Biochemist: The target is a Gp49 family protein from Endozoicomonadaceae.

Target sequence: MGEQIDFDHEHIKKLIKSEKYIFHGMTTICILTLGFGHRLVGQGHCLSQHRYDKQIGKDAARADAMSQLYAKESYRLQYRPPVV

Starting minibinder: MSKSEEIVELAENNFELIRQLYEKSKLADIVKGLISRLKTFMEDNKGFLGKNYKKLEKKVEELEKVVQ

The two are predicted to dock like this:
Amino acid sequence: MGEQIDFDHEHIKKLIKSEKYIFHGMTTICILTLGFGHRLVGQGHCLSQHRYDKQIGKDAARADAMSQLYAKESYRLQYRPPVV
Amino acid sequence: MSKSEEIVELAENNFELIRQLYEKSKLADIVKGLISRLKTFMEDNKGFLGKNYKKLEKKVEELEKVVQ
């Protein structure tokens, strides 16, 4: 059973072209590649060395990147140009 | 879907992602910053959230009690 948090908005899922993860000790970096080549970078830092779980690190880093994506998307929706 | 409905869904997905991250990890430090960002998101979009602002604010407050 997957451990990935999967409550993304349907539209938001279509914006994400790829997800990449970099692991360094208990720090995880998530790189979300969006349409048009834009990237968002999230990070997760686990300070509990005995409770570290690779999936928790991935989830934290992704949540950080998603927080930025939600803000970006809300801005786009507020200032959505008129359809020609 | 209306702009308001889309913004409500963004806010709800944001909240749920944070809630599940805390539920899985039980690590307050990894979610506190995300909660702060969610609060900023809600404030920035308050007009579009309408009555849902207060409902979500209650959920965030309850989550903060558990996290703290």

Structural biologist: Every structure and binding effect here is computed, not measured.

Biochemist: What does E6N+N45D do? Binder E6 rests on target L77, and binder N45 hydrogen-bonds to target Q78.

Structural biologist: Predicted binding is sharply reduced, with no reliable pose. Aspartate lacks asparagine's side-chain hydrogen-bond donor, which may matter, but either edit could be responsible.

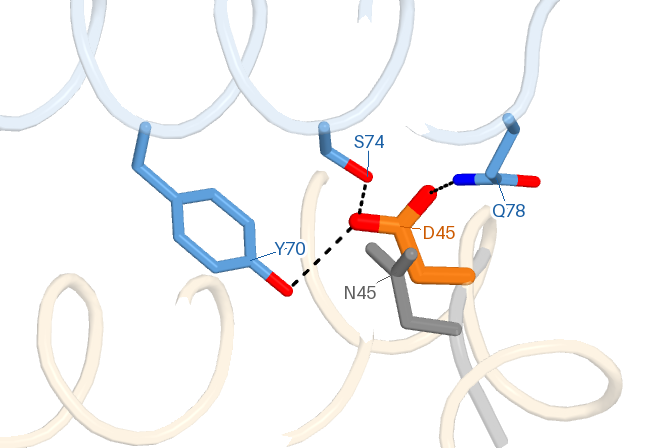
N45D near target Y70, S74 and Q78, with the old side chain gray, the new orange and target residues blue. Each close-up shows one of several predicted models, with close polar atoms joined by dashes; only those that persist from model to model count as bonds in the text.

Biochemist: And L17E+L34R? Binder L17 touches target I5, A63, M66 and Y70; binder L34 touches target A63 and D64.

Structural biologist: This variant is predicted to bind worse. R34 keeps both partners, but E17 only grazes its surroundings. A charge probably suits that largely nonpolar patch poorly, though neither edit is isolated.

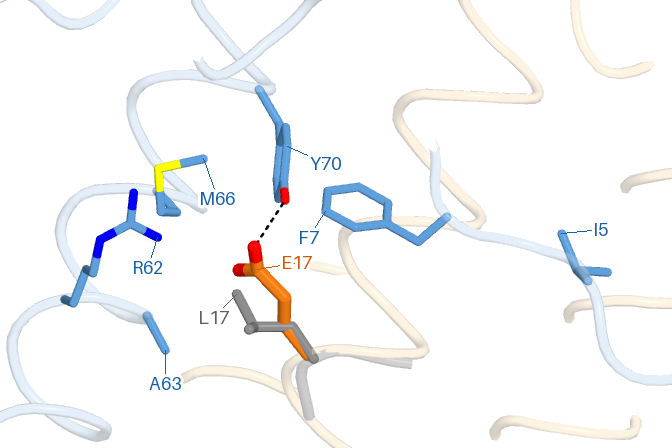
L17E among target I5, F7, R62, A63, M66 and Y70.

Biochemist: What about E9R? Binder E9 lies against target H9 and hydrogen-bonds to it.

Structural biologist: Predicted binding is improved, so this becomes the template, the design that later edits build on. R9 forms a salt bridge with target D8, and binder N13 gains a hydrogen bond to target F7's backbone. Offering D8 an opposite charge likely helps.

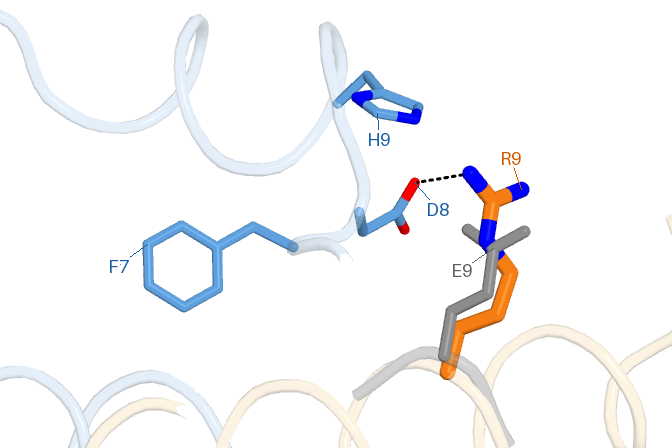
E9R beside target F7, D8 and H9.

Biochemist: Next is L21F, where the leucine sits against target D59 and A60.

Structural biologist: It is predicted to bind much worse, and no dependable complex emerges. The ring may be awkward to fit so close to the target helix.

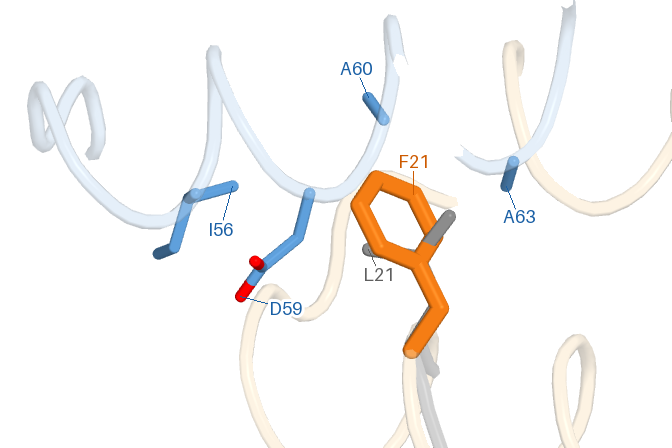
L21F overlaid on the earlier pose, near target I56, D59, A60 and A63.

Biochemist: And L17M? In the template, this leucine touches target A63 and M66.

Structural biologist: Predicted binding is greatly reduced. Methionine keeps both partners and adds target Y70, so the contacts don't explain the loss.

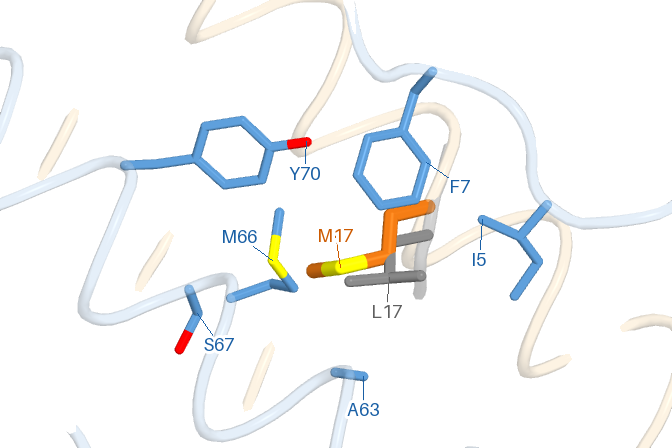
L17M with target A63, M66 and Y70.

Biochemist: What of L17M+L21F together, replacing the leucines on target A63 and M66, and on D59 and A60?

Structural biologist: The pair is predicted to bind far worse, with no trustworthy pose. Neither edit compensates for the other.

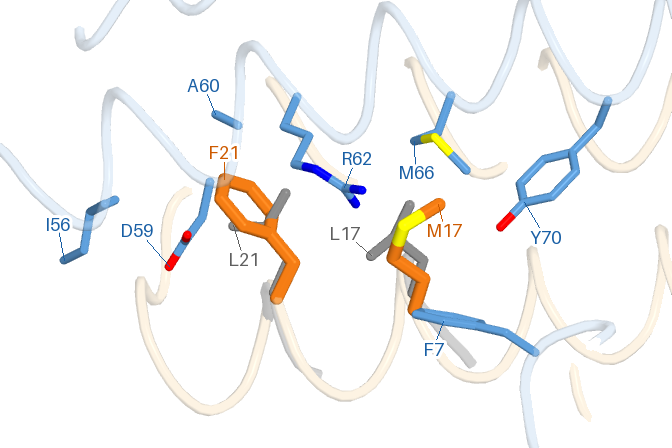
L17M+L21F overlaid on the earlier pose, near target D59, A60, M66 and Y70.

Biochemist: How about N14Y+L21F? Binder N14 leans on target Y70, and binder L21 on target D59 and A60.

Structural biologist: Predicted binding is reduced. Y14 keeps target Y70 and hydrogen-bonds to target S67, while F21 retains leucine's partners. On the binder's second helix, however, L34 and R37 each lose a contact with target D64, perhaps because the larger rings shift the fit.

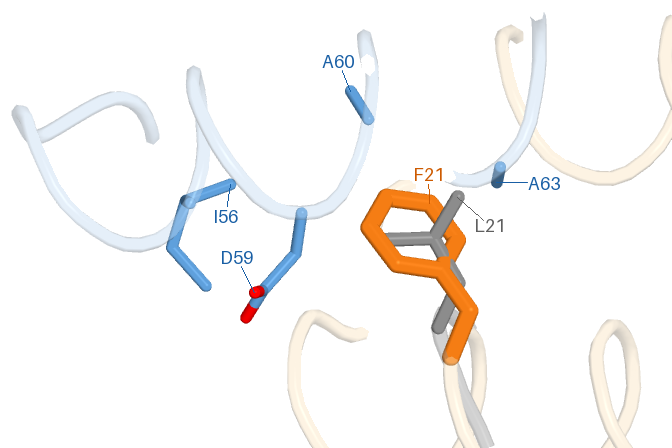
L21F beside target I56, D59, A60 and A63.

Biochemist: And N14Y alone, changing just that neighbor of target Y70?

Structural biologist: It is predicted to bind worse. The tyrosine touches target S67 and Y70, but the binder's loop loses contacts with target R51, and binder L34 leaves target D64. The local gain may come at a cost elsewhere.

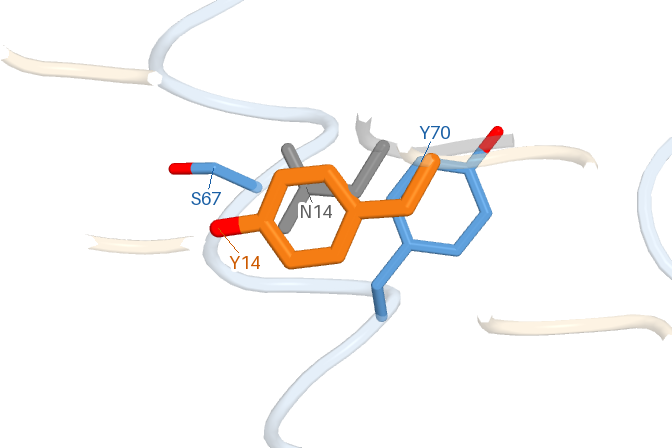
N14Y beside target S67 and Y70.

Biochemist: What does N13P do? The asparagine hydrogen-bonds to the target backbone at F7 and D8, and touches target F7 and Y70.

Structural biologist: Predicted binding is severely reduced, leaving the pose uncertain. Proline cannot donate hydrogen bonds and probably distorts the binder's first helix.

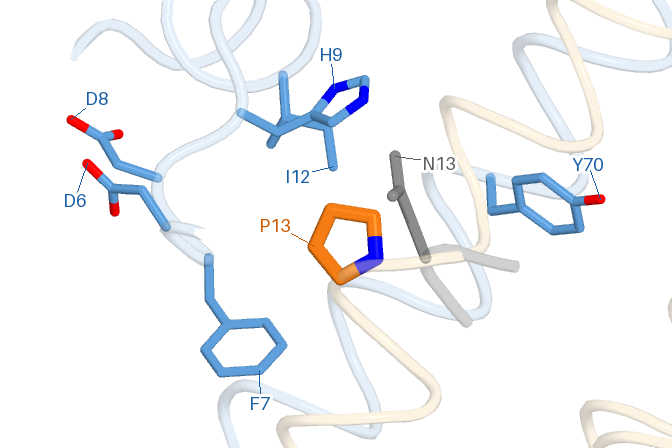
N13P near target F7, D8 and Y70.

Biochemist: And N14L+R37S? Binder N14 touches target Y70; binder R37 forms a salt bridge with target D64 and hydrogen-bonds to its backbone.

Structural biologist: This one is predicted to bind worse. L14 meets target S67 and Y70, while S37 merely brushes S67. Losing the salt bridge is a plausible cause, though the leucine may contribute.

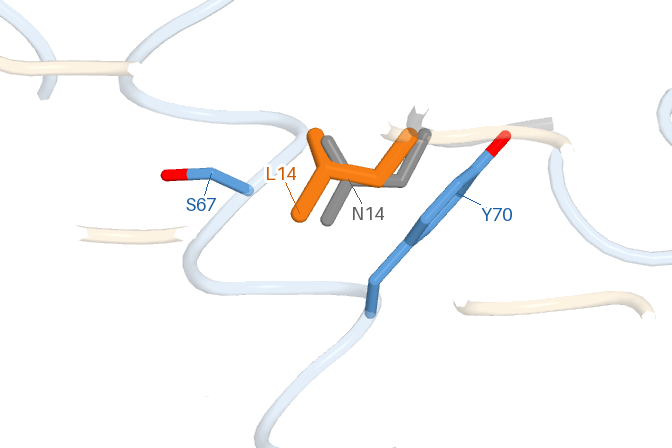
N14L beside target S67 and Y70.

Biochemist: What about L17F, at the contact with target A63 and M66?

Structural biologist: It is predicted to bind much worse and cannot be placed reliably. Since methionine also fares badly, the site seems to need leucine's shape as well as its hydrophobicity.

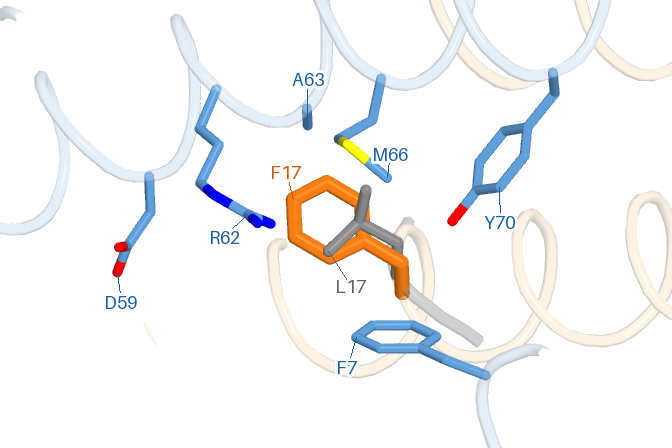
L17F overlaid on the earlier pose, near target A63, M66 and Y70.

Biochemist: And N14Q, lengthening the side chain on target Y70 by one carbon?

Structural biologist: Predicted binding is strongly reduced. There is no credible pose, so contacts cannot explain why so modest an edit costs so much.

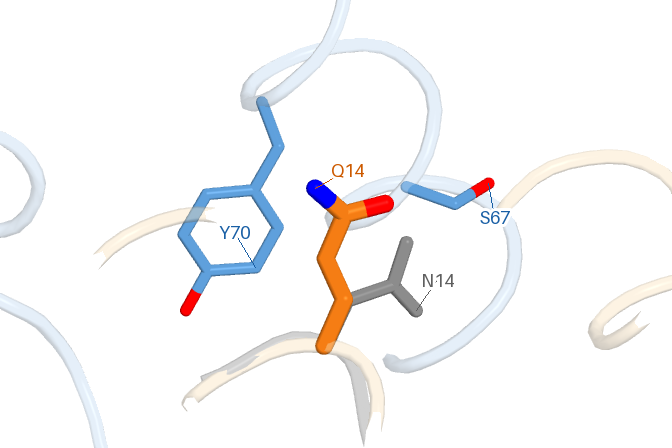
N14Q near target S67 and Y70.

Biochemist: Next is K26E+F41S. In the binder's loop, K26's backbone hydrogen-bonds to target R51; on its second helix, F41 lies against target Y70, A71 and S74.

Structural biologist: The variant is predicted to bind far worse, with its placement unresolved. Serine probably leaves the ring's patch uncovered, although the loop's charge reversal could also matter.

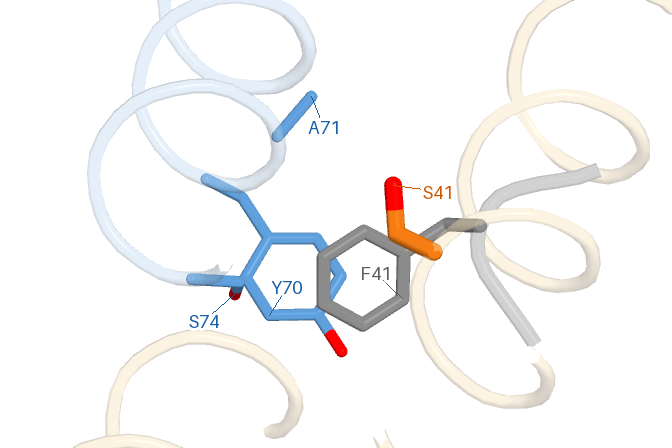
F41S near target Y70, A71 and S74.

Biochemist: How does K3Y+F48Y fare? Binder K3 touches target L77, and binder F48 touches target Q78.

Structural biologist: Predicted binding is greatly reduced, again without a dependable complex. Either tyrosine might crowd this end of the target helix.

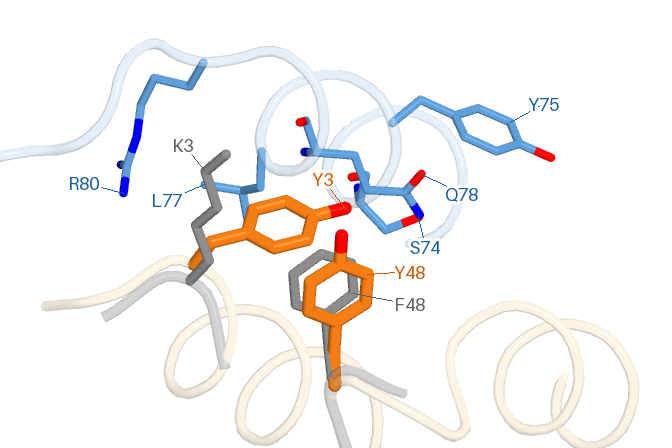
K3Y+F48Y overlaid on the earlier pose, near target L77, Q78 and R80.

Biochemist: And E6I+L21Y? The glutamate rests on target L77, the leucine on target D59 and A60.

Structural biologist: It is predicted to bind much worse. Both positions keep their partners, and Y21 adds a hydrogen bond to target I56's backbone, but bonds to target F7 and R51 disappear. A ring at binder position 21 may again disturb the fit, though E6I could share the blame.

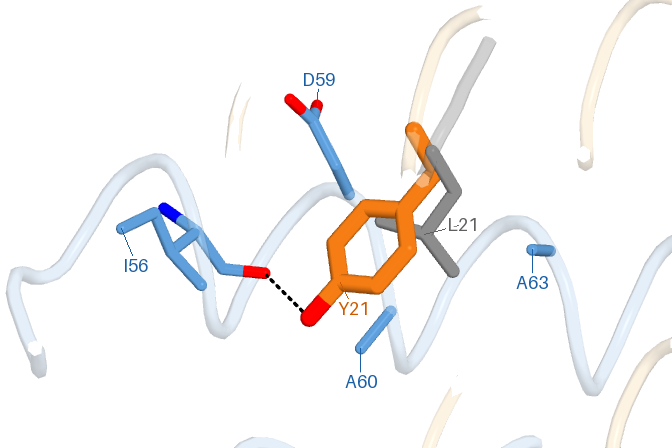
L21Y beside target I56, D59, A60 and A63.

Biochemist: What about K3R+E6K? Both original side chains touch target L77.

Structural biologist: This variant is predicted to bind better, and both edits join E9R in the template. R3 hydrogen-bonds to the target backbone at L77 and Q78, while K6 stays on L77. Positive charge plausibly suits the exposed carbonyls where that helix ends, but neither edit can be credited alone.

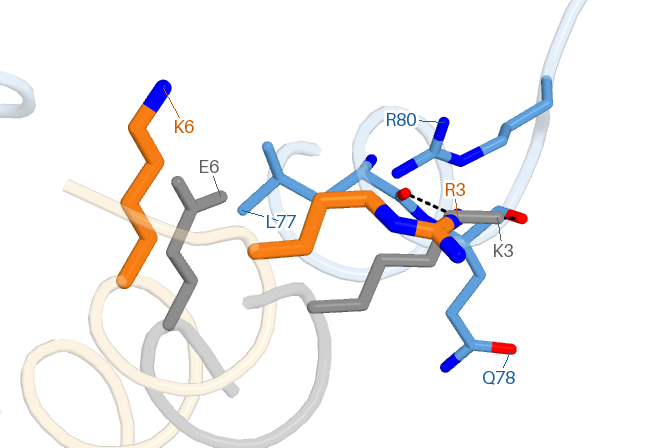
K3R+E6K beside target L77, Q78 and R80.

Biochemist: What does N14Y do on this template, where the asparagine still meets target Y70?

Structural biologist: Predicted binding is essentially unchanged, so the template keeps N14. Tyrosine again touches target S67 and Y70, this time without binder L34 leaving target D64. Its cost seems to depend on the surrounding design.

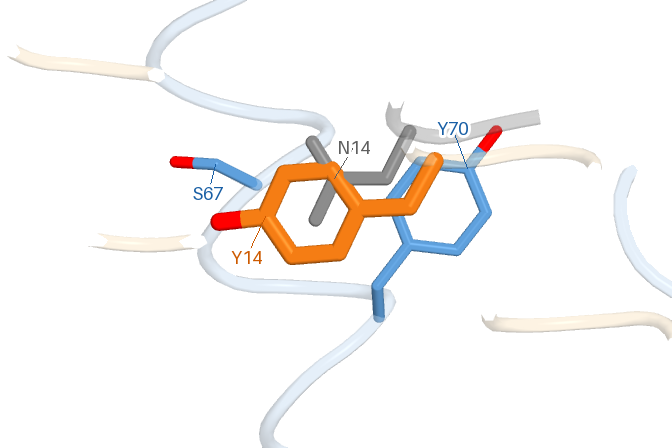
N14Y with target S67 and Y70.

Biochemist: And I30L+D44F, on the binder's second helix? The isoleucine touches target A60, while the aspartate scarcely reaches target Q78.

Structural biologist: Predicted binding is improved, and the template takes both edits. L30 stays on target A60, while F44 covers target Y75, Q78 and Y79 and hydrogen-bonds to Q78 through its own backbone. The added aromatic packing is the likelier explanation, though no variant separates the two.

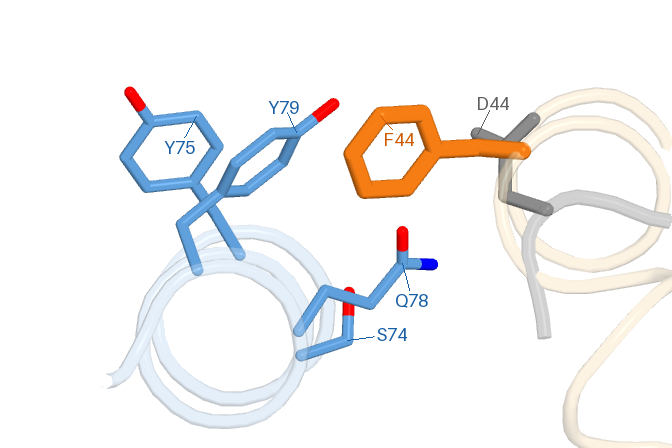
D44F beside target S74, Y75, Q78 and Y79.

Biochemist: How about L21F+R37Q? The leucine touches target D59 and A60, and the arginine pairs with target D64.

Structural biologist: It is predicted to bind worse. F21 keeps those partners and Q37 hydrogen-bonds to target D64 and S67, but the salt bridge is gone, and binder S25, K26 and L30 lose packing. Both the lost charge and the added bulk may contribute.

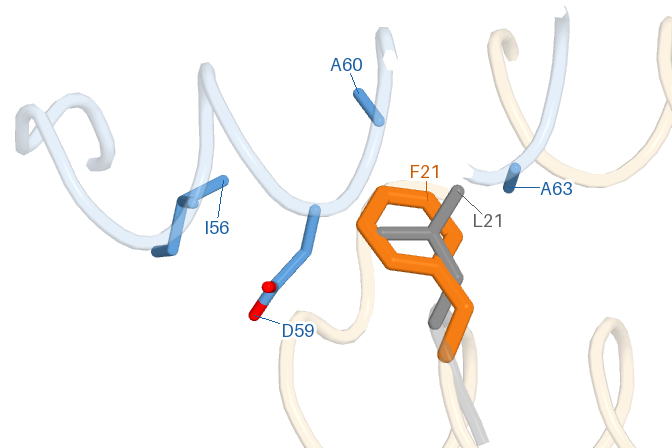
L21F with target I56, D59, A60 and A63.

Biochemist: Which design comes out best overall?

Structural biologist: The one carrying K3R+E6K+E9R+I30L+D44F. It is predicted to bind far better than the starting design, and its interface is modelled with confidence.

Final sequence: MSRSEKIVRLAENNFELIRQLYEKSKLADLVKGLISRLKTFMEFNKGFLGKNYKKLEKKVEELEKVVQ

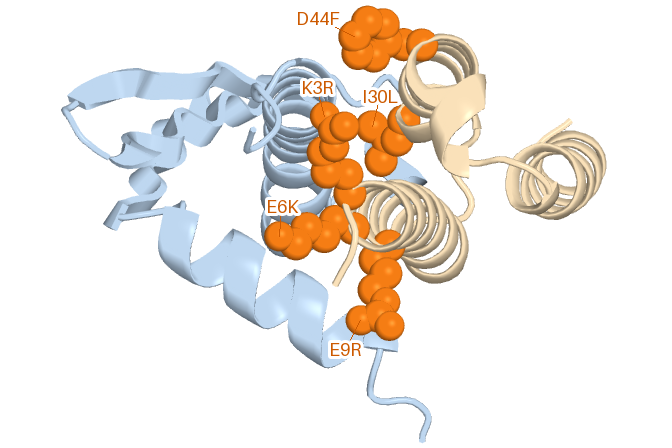
The final complex, with the target pale blue, the binder pale orange and side chains that differ from the start as orange spheres.

Biochemist: So what does this target want from a binder?

Structural biologist: The predictions favor two helices laying nonpolar side chains along the target's long helix. On the binder, that means leucines at 10, 17, 21, 30 and 34, and phenylalanines at 41, 44 and 48, with F44 reaching target Y75 and Y79. The evidence is most direct for L17 and L21, where single edits are costly.

Around that strip, they favor binder arginine at 9, near target D8, and at 37, opposite target D64. Basic residues at binder positions 3 and 6, taken together, appear to suit the target helix's end, and asparagines remain the choice at 13, 14 and 45.

They disfavor rings at binder positions 17 and 21, methionine at 17, proline at 13 and glutamine at 14. Paired edits also caution against a charge at 17 or giving up R37 or F41. An extra local contact is not enough: the predictions tend to favor additions that leave the rest of the interface seated.